# Tuning a minibinder against an AlpA family phage regulatory protein

The target was an AlpA family phage regulatory protein from Betaproteobacteria. Its site combined a helical face, carrying hydrophobic side chains and arginines, with neighboring strands and loops rich in serines and basic residues.

Target sequence: MLQISRSTAQAPTPALEKVPAAARRMGCSISGVYREIRAKRLGPLVKLSARSSALPSASVDSWIAARIAEAKQNTTGEKTDSAV

Starting minibinder, 69 residues: PSVRQFVNALGRKVAGDEDLQIMVEVLEKVVRGMSAEEALEHFLGDMPEPENQRIVREAYAEAERAAAS

This is the structural model for those sequences.
């Protein structure tokens, strides 16, 4: 069978992933994923079909990177501004 | 029932549960433009937990009763 996606030199990366899969990657509950979507730190939810939504995988990647960056800031630097 | 009647009923049923309120608030935006029956299928698909499905179905039944009155 022909490969469908040629955007990368590696195995196709799904552009969208279901909320339970995102929760597993983020390391949080399904409810936690929805909290992040409402807060606009994640998303938007994209309609896959009449019965299904998913998240852009790039948005989940960015969320994870931001959390890692926050963790590094907490261990290496002092607070520079209380608003952050 | 209309999608608005259904979502309003669902919002009332989840008012005491912050996690469910947030799910419904997020999913409401996705189901805009759907019929109430399509929205029902969508909520059931994206809220697969049995307790959540029970709540979703109860809200739909409430909206049906309101529309039929």
């Amino acid at each position: 069978m022909l490969q469908i996606s040629r955007s990368t030199a590696q195995a196709p990366t799904p552009a969208l992933e279901k909320v339970p899969a995102a929760a597993r990657r983020m390391g949080c509950s399904i409810s936690g994923v929805y909290r992040e979507i409402r807060a606009k730190r994640l998303g938007p939810l994209v309609k896959l079909s009449a019965r299904s939504s998913a998240l852009p995988s790039a948005s989940v990647d960015s969320w994870i990177a931001a959390r890692i960056a926050e963790a590094k800031q907490n261990t290496t630097g002092e607070k520079t501004d209380s608003a952050v | 029932p209309s999608v608005r009647q259904f979502v309003n009923a669902l919002g009332r049923k989840v008012a005491g549960d912050e996690d469910l309120q947030i799910m419904v608030e997020v999913l409401e935006k996705v189901v805009r433009g759907m019929s109430a029956e399509e929205a029902l299928e969508h909520f059931l698909g994206d809220m697969p937990e049995p307790e959540n499905q029970r709540i979703v179905r109860e809200a739909y039944a409430e909206a049906e009763r309101a529309a039929a009155s």

Nothing here was measured experimentally; all structures and effects on binding were computed predictions.

The binder's second helix lay across target Tyr34, Arg35 and Arg38, while its third met target Lys18 and the stretch from Ser49 to Ser53. In each trial, a script mutated the best design so far, called the template.

## The central helix and its flanking contacts

Trial 1 changed binder Val26 to Leu and Leu27 to Tyr. Both original residues touched target Tyr34, and the valine also met Ile37, Arg38 and Leu45. The calculation strongly disfavored the pair and gave no reliable binding geometry. Larger side chains may have overcrowded this patch, although neither mutation was tested alone.

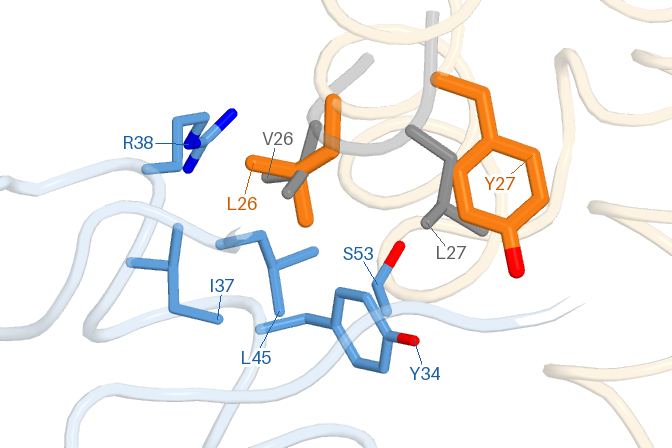
Binder Val26 to Leu and Leu27 to Tyr, overlaid on the template's pose near target Tyr34, Ile37, Arg38 and Leu45, with old side chains gray, new ones orange and target residues blue. These views use one predicted model apiece and draw its polar contacts as dashes; the text follows the consensus of the predictions, so the two can differ.

Trial 2 combined binder Ile22 to Tyr with Asp46 to Ser. The isoleucine rested against target Tyr34, Arg35 and Arg38, while the aspartate formed a salt bridge with Lys18 and hydrogen bonds with Tyr34 and Ser53. The modelled interface deteriorated sharply, leaving the binder's placement uncertain. A bulky ring at position 22 was a plausible cause, but the two effects could not be separated.

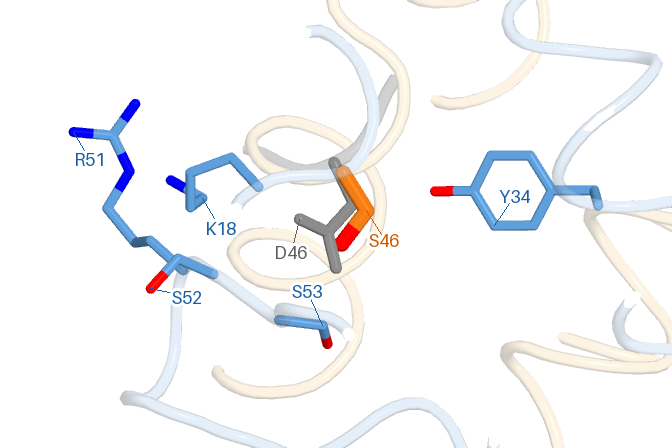
Binder Asp46 to Ser, beside target Lys18, Tyr34, Ser52 and Ser53.

In trial 3, the mutation was binder Asp19 to Pro. The aspartate touched target Ser31 and paired with Arg35. This variant was heavily disfavored, and no convincing complex emerged. Proline has neither a negative charge nor a backbone amide hydrogen, so it probably cost the salt bridge and may have disturbed the helix.

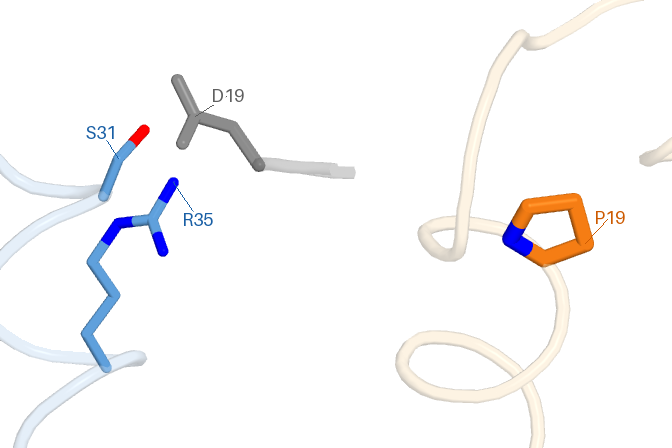
Binder Asp19 to Pro, overlaid on the template's pose near target Ser31 and Arg35.

Trial 4 changed binder Leu27 to Gly, at a position that leaned on target Tyr34. The calculation came out strongly against it and could not settle on a docking arrangement. Glycine likely removed hydrophobic packing while making the helix more flexible.

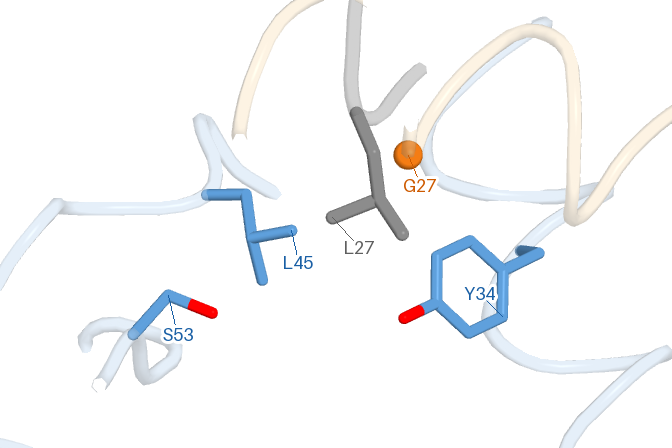
Binder Leu27 to Gly, with target Tyr34, Leu45 and Ser53.

## The rim around target Lys47, Lys18 and Arg38

Trial 5 paired binder Gln21 to Arg with Met34 to Asn. The glutamine had no consistent partner, and the methionine, in a loop, lay against target Lys47. The modelled interface improved, and this design became the template. Asn34 hydrogen-bonded to target Lys47 and the backbone of Ala50. Elsewhere, binder Val30 gained a backbone hydrogen bond to target Lys47, binder Glu38 reached target Ala50, and binder His42 bonded to the backbone of target Ser53. Since Arg21 sat near the like charge of target Arg38, the asparagine seemed the likelier contributor, though no variant isolated it.

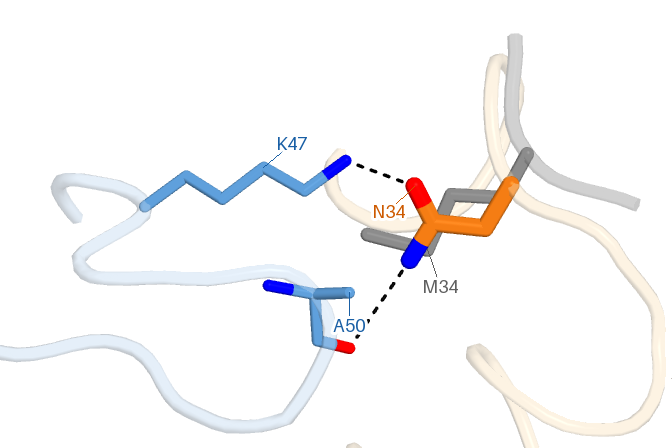
Binder Met34 to Asn, next to target Lys47 and Ala50.

Trial 6 changed binder Gly45 to Glu, in the third helix, where the glycine made no lasting target contact. The calculation favored the mutation, and it was carried forward. Glu45 formed a salt bridge with target Lys18, although binder Val30 lost contact with target Leu45 and binder Asp46 lost a hydrogen bond to target Ser53. Charge pairing, perhaps helped by glutamate's greater helix propensity, apparently outweighed those losses.

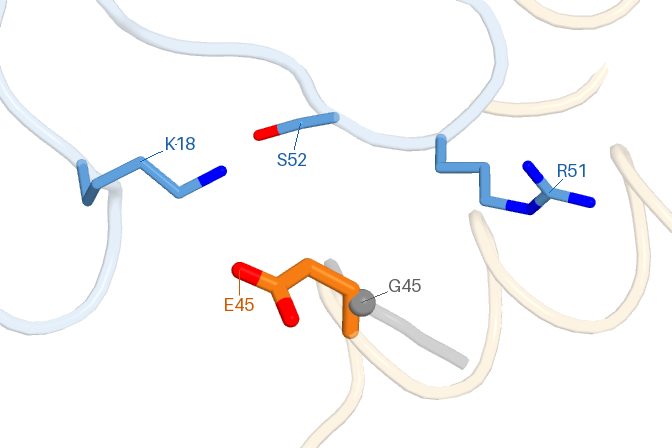
Binder Gly45 to Glu, with target Lys18, Arg51 and Ser52.

Trial 7 brought together binder Val26 to Ile and Asp46 to Ser. The valine touched target Tyr34, Ile37 and Arg38, and the aspartate engaged Lys18, Tyr34 and Ser53. The modelled interface was essentially unchanged, so the template stayed. Ile26 kept the same neighbors, while Ser46 retained only the backbone hydrogen bond to target Tyr34. Unless the isoleucine compensated, the aspartate's charge was dispensable here, perhaps because binder Glu45 now also paired with target Lys18.

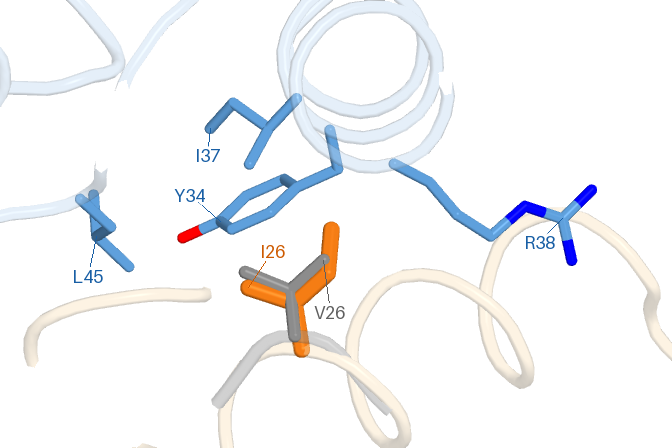
Binder Val26 to Ile, among target Tyr34, Ile37, Arg38 and Leu45.

Trial 8 changed binder Glu25 to Arg, replacing a salt-bridge partner of target Arg38. The calculation had no clear preference, and the mutation was not kept. Arg25 still lay against target Arg38 despite their like charges, and binder Asp46 regained its hydrogen bond to target Ser53. The original salt bridge probably contributed little, as is common where water screens charges.

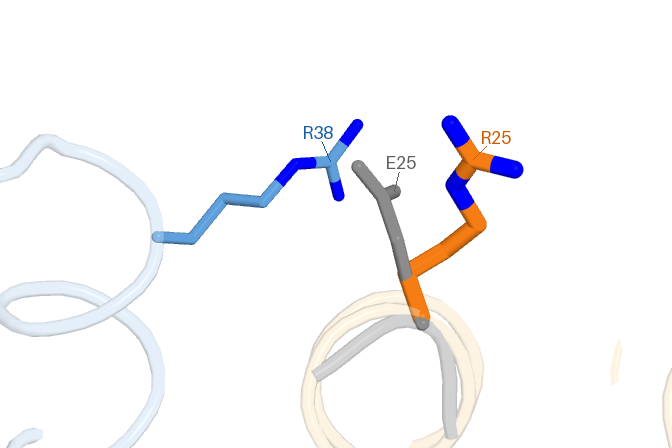
Binder Glu25 to Arg, beside target Arg38.

## The helical face and the segment around target Ser53

Trial 9 introduced binder Ile22 to Asp and Met23 to His. The isoleucine contacted target Tyr34, Arg35 and Arg38, and the methionine covered Ile30, Ser31 and Tyr34. The modelled interface deteriorated badly, with no dependable placement of the binder. Polar groups likely suited this hydrophobic patch poorly, even with arginines nearby, though each mutation's share remained unknown.

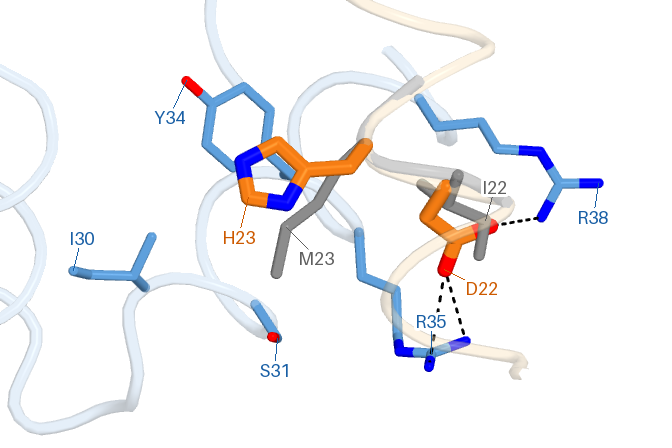
Binder Ile22 to Asp and Met23 to His, facing target Ile30, Ser31, Tyr34, Arg35 and Arg38.

Trial 10 combined binder Asp19 to Leu with His42 to Val. The aspartate paired with target Arg35, while the histidine hydrogen-bonded to the backbone of Ala50, Ser52 and Ser53 and to the Ser53 side chain. The pair was strongly disfavored and yielded no trustworthy complex. Neither new side chain could form hydrogen bonds, so either loss might have been responsible.

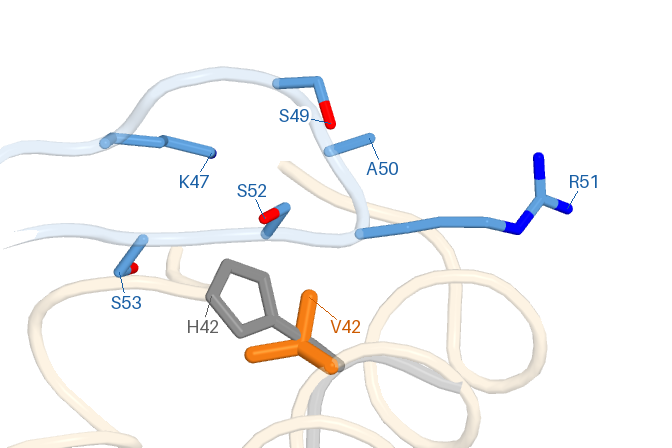
Binder His42 to Val, overlaid on the template's pose near target Lys47 and Ser49 through Ser53.

Trial 11 applied binder Asp19 to Pro to the updated template, where the aspartate still met target Ser31 and Arg35. Once more the calculation heavily disfavored it, and the binding geometry was unresolved. The contacts gained elsewhere apparently could not offset a lost salt bridge or a distorted helix.

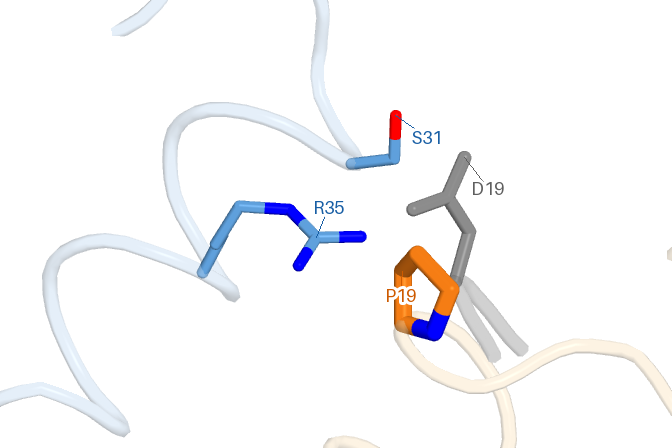
Binder Asp19 to Pro, superimposed on the template's pose beside target Ser31 and Arg35.

Trial 12 changed binder Asp46 to Leu. The aspartate paired with target Lys18 and hydrogen-bonded to Tyr34 and the Ser53 backbone. A large deterioration of the modelled interface followed. Leu46 kept the backbone bond to target Tyr34 but merely rested against Ser53, and binder His42 lost its bond to that serine's backbone, although some new contacts appeared elsewhere. Because serine had been tolerated in trial 7, a bulky nonpolar group in polar surroundings was a likelier explanation than lost charge alone.

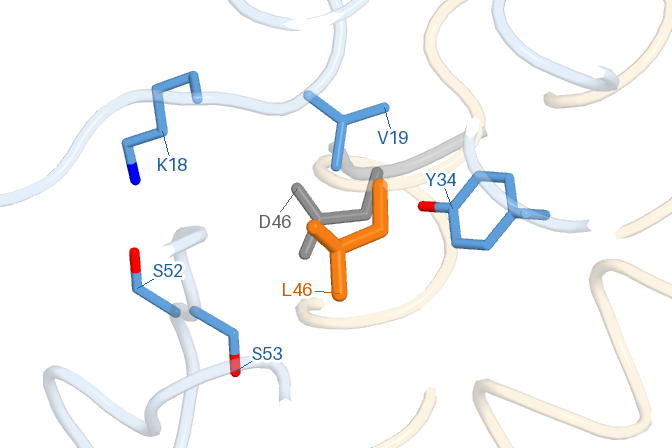
Binder Asp46 to Leu, with target Lys18, Val19, Tyr34, Ser52 and Ser53.

## Along the target's strands and loops

In trial 13, the mutation was binder Arg32 to Lys, at a loop position that only grazed target Lys47. The calculation rated it about level with the template, which was retained. Lysine made similarly marginal contact, as might be expected of a conservative swap at the periphery.

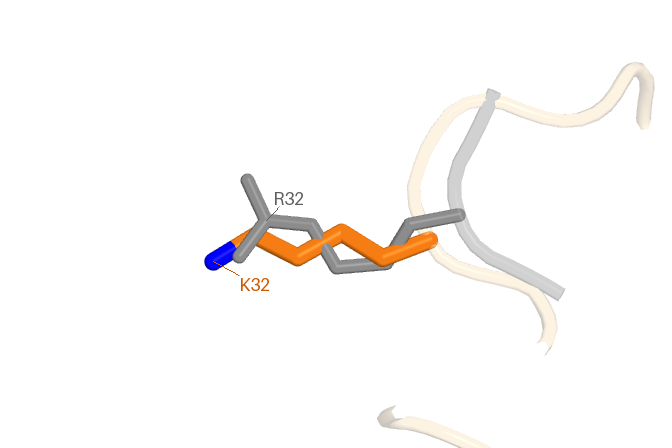
Binder Arg32 to Lys, with no target residue near enough to be drawn.

Trial 14 changed binder Glu45 to Leu, at the position salt-bridged to target Lys18 since trial 6. The modelled interface deteriorated greatly. The new leucine only brushed target Arg51, and binder Asp46 shifted its hydrogen bond from the backbone of target Ser53 to the side chain. With glutamate preferred over both glycine and helix-friendly leucine, its charge probably mattered more than helix stabilization.

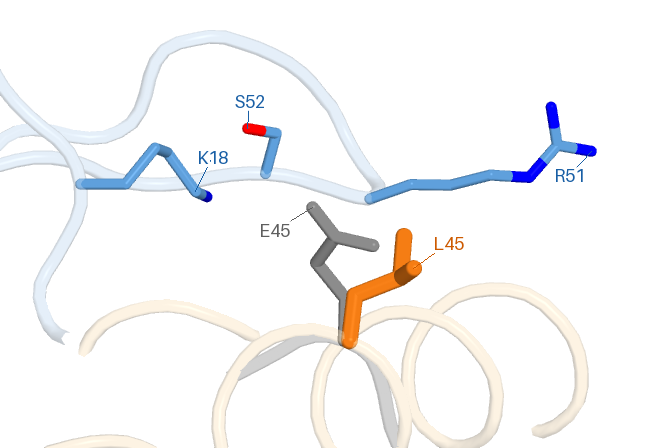
Binder Glu45 to Leu, near target Lys18, Arg51 and Ser52.

Trial 15 changed binder Val30 to Arg, late in the second helix. The valine touched target Lys47 and made a backbone hydrogen bond to it. This mutation was favored by the calculation and joined the template. Arg30 preserved that bond, lay against target Leu45 and hydrogen-bonded to its backbone, while binder Asn34 lost its bond to target Ala50. Arginine's length likely let it supply both nonpolar packing and a donor for a backbone carbonyl.

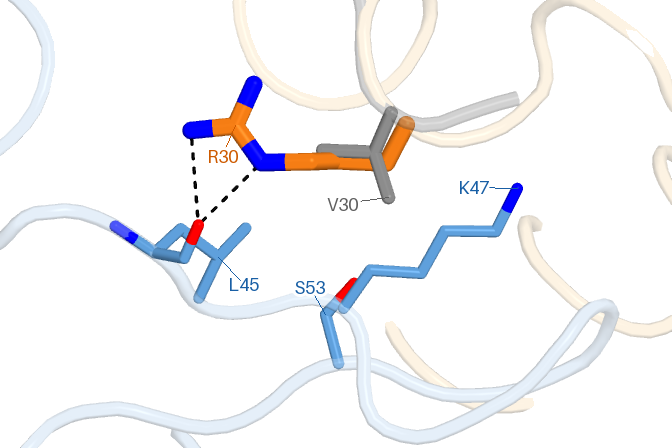
Binder Val30 to Arg, with target Leu45, Lys47 and Ser53.

Trial 16 changed binder His42 to Lys. The histidine nestled against target Ala50, Arg51 and Ser52, with hydrogen bonds extending to Ser53. The calculation strongly disfavored the swap and could not place the binder reliably. A flexible lysine probably could not reproduce the ring's bonding geometry, and its charge may have been unwelcome beside target Arg51.

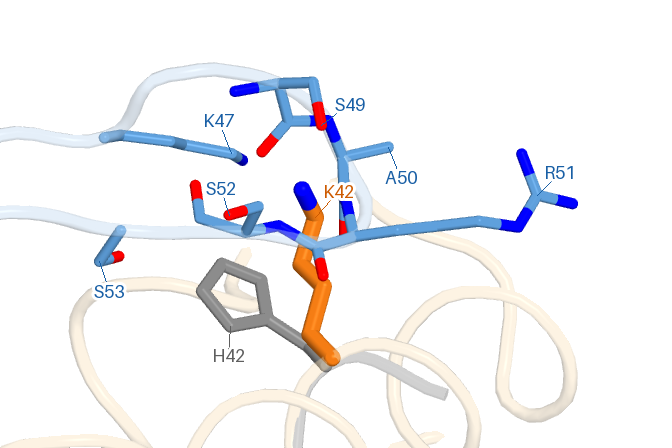
Binder His42 to Lys, overlaid on the template's pose near target Lys47 and Ser49 through Ser53.

Trial 17 changed binder Glu38 to Tyr, where the third helix touched target Ala50. The modelled interface deteriorated severely. Tyr38 only skimmed target Lys47, Ala50 and Arg51. Binder Asn34 lost its contacts with target Lys47 and Ala50, and binder His42 lost its bond to the Ala50 backbone, suggesting that the ring had disrupted the local fit.

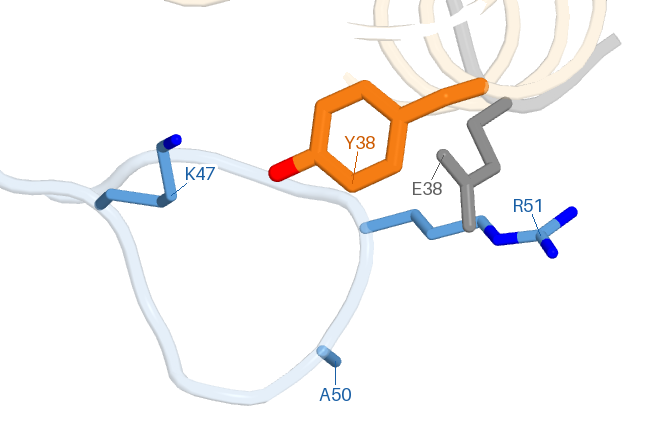
Binder Glu38 to Tyr, beside target Lys47, Ala50 and Arg51.

## The interface as a whole

The best design came from trial 15 and carried Gln21 to Arg, Val30 to Arg, Met34 to Asn and Gly45 to Glu. The calculation favored it over the start by a wide margin and predicted its interface with confidence.

Final sequence: PSVRQFVNALGRKVAGDEDLRIMVEVLEKRVRGNSAEEALEHFLEDMPEPENQRIVREAYAEAERAAAS

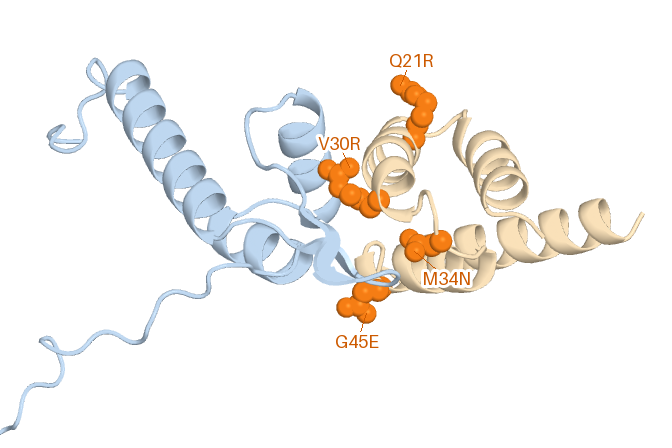
The final complex, with the target pale blue, the binder pale orange and side chains that differ from the start as orange spheres.

The predictions favored a hydrophobic strip of binder Ile22, Met23, Val26 and Leu27 around target Tyr34, flanked by the acidic binder residues Asp19 and Glu45, facing target Arg35 and Lys18 respectively. Along the target's strands and loops, they favored hydrogen-bonding side chains: binder His42, Arg30 and probably Asn34, which was only introduced together with Arg21. Binder positions 25 and 32 tolerated the swaps tried, and Ile26 with Ser46 was accepted as a pair.

The predictions argued against variants that put polar residues, glycine or large aromatics in the hydrophobic strip. They also disfavored proline at binder position 19, tyrosine at 38, lysine at 42, and leucine at 45 or 46.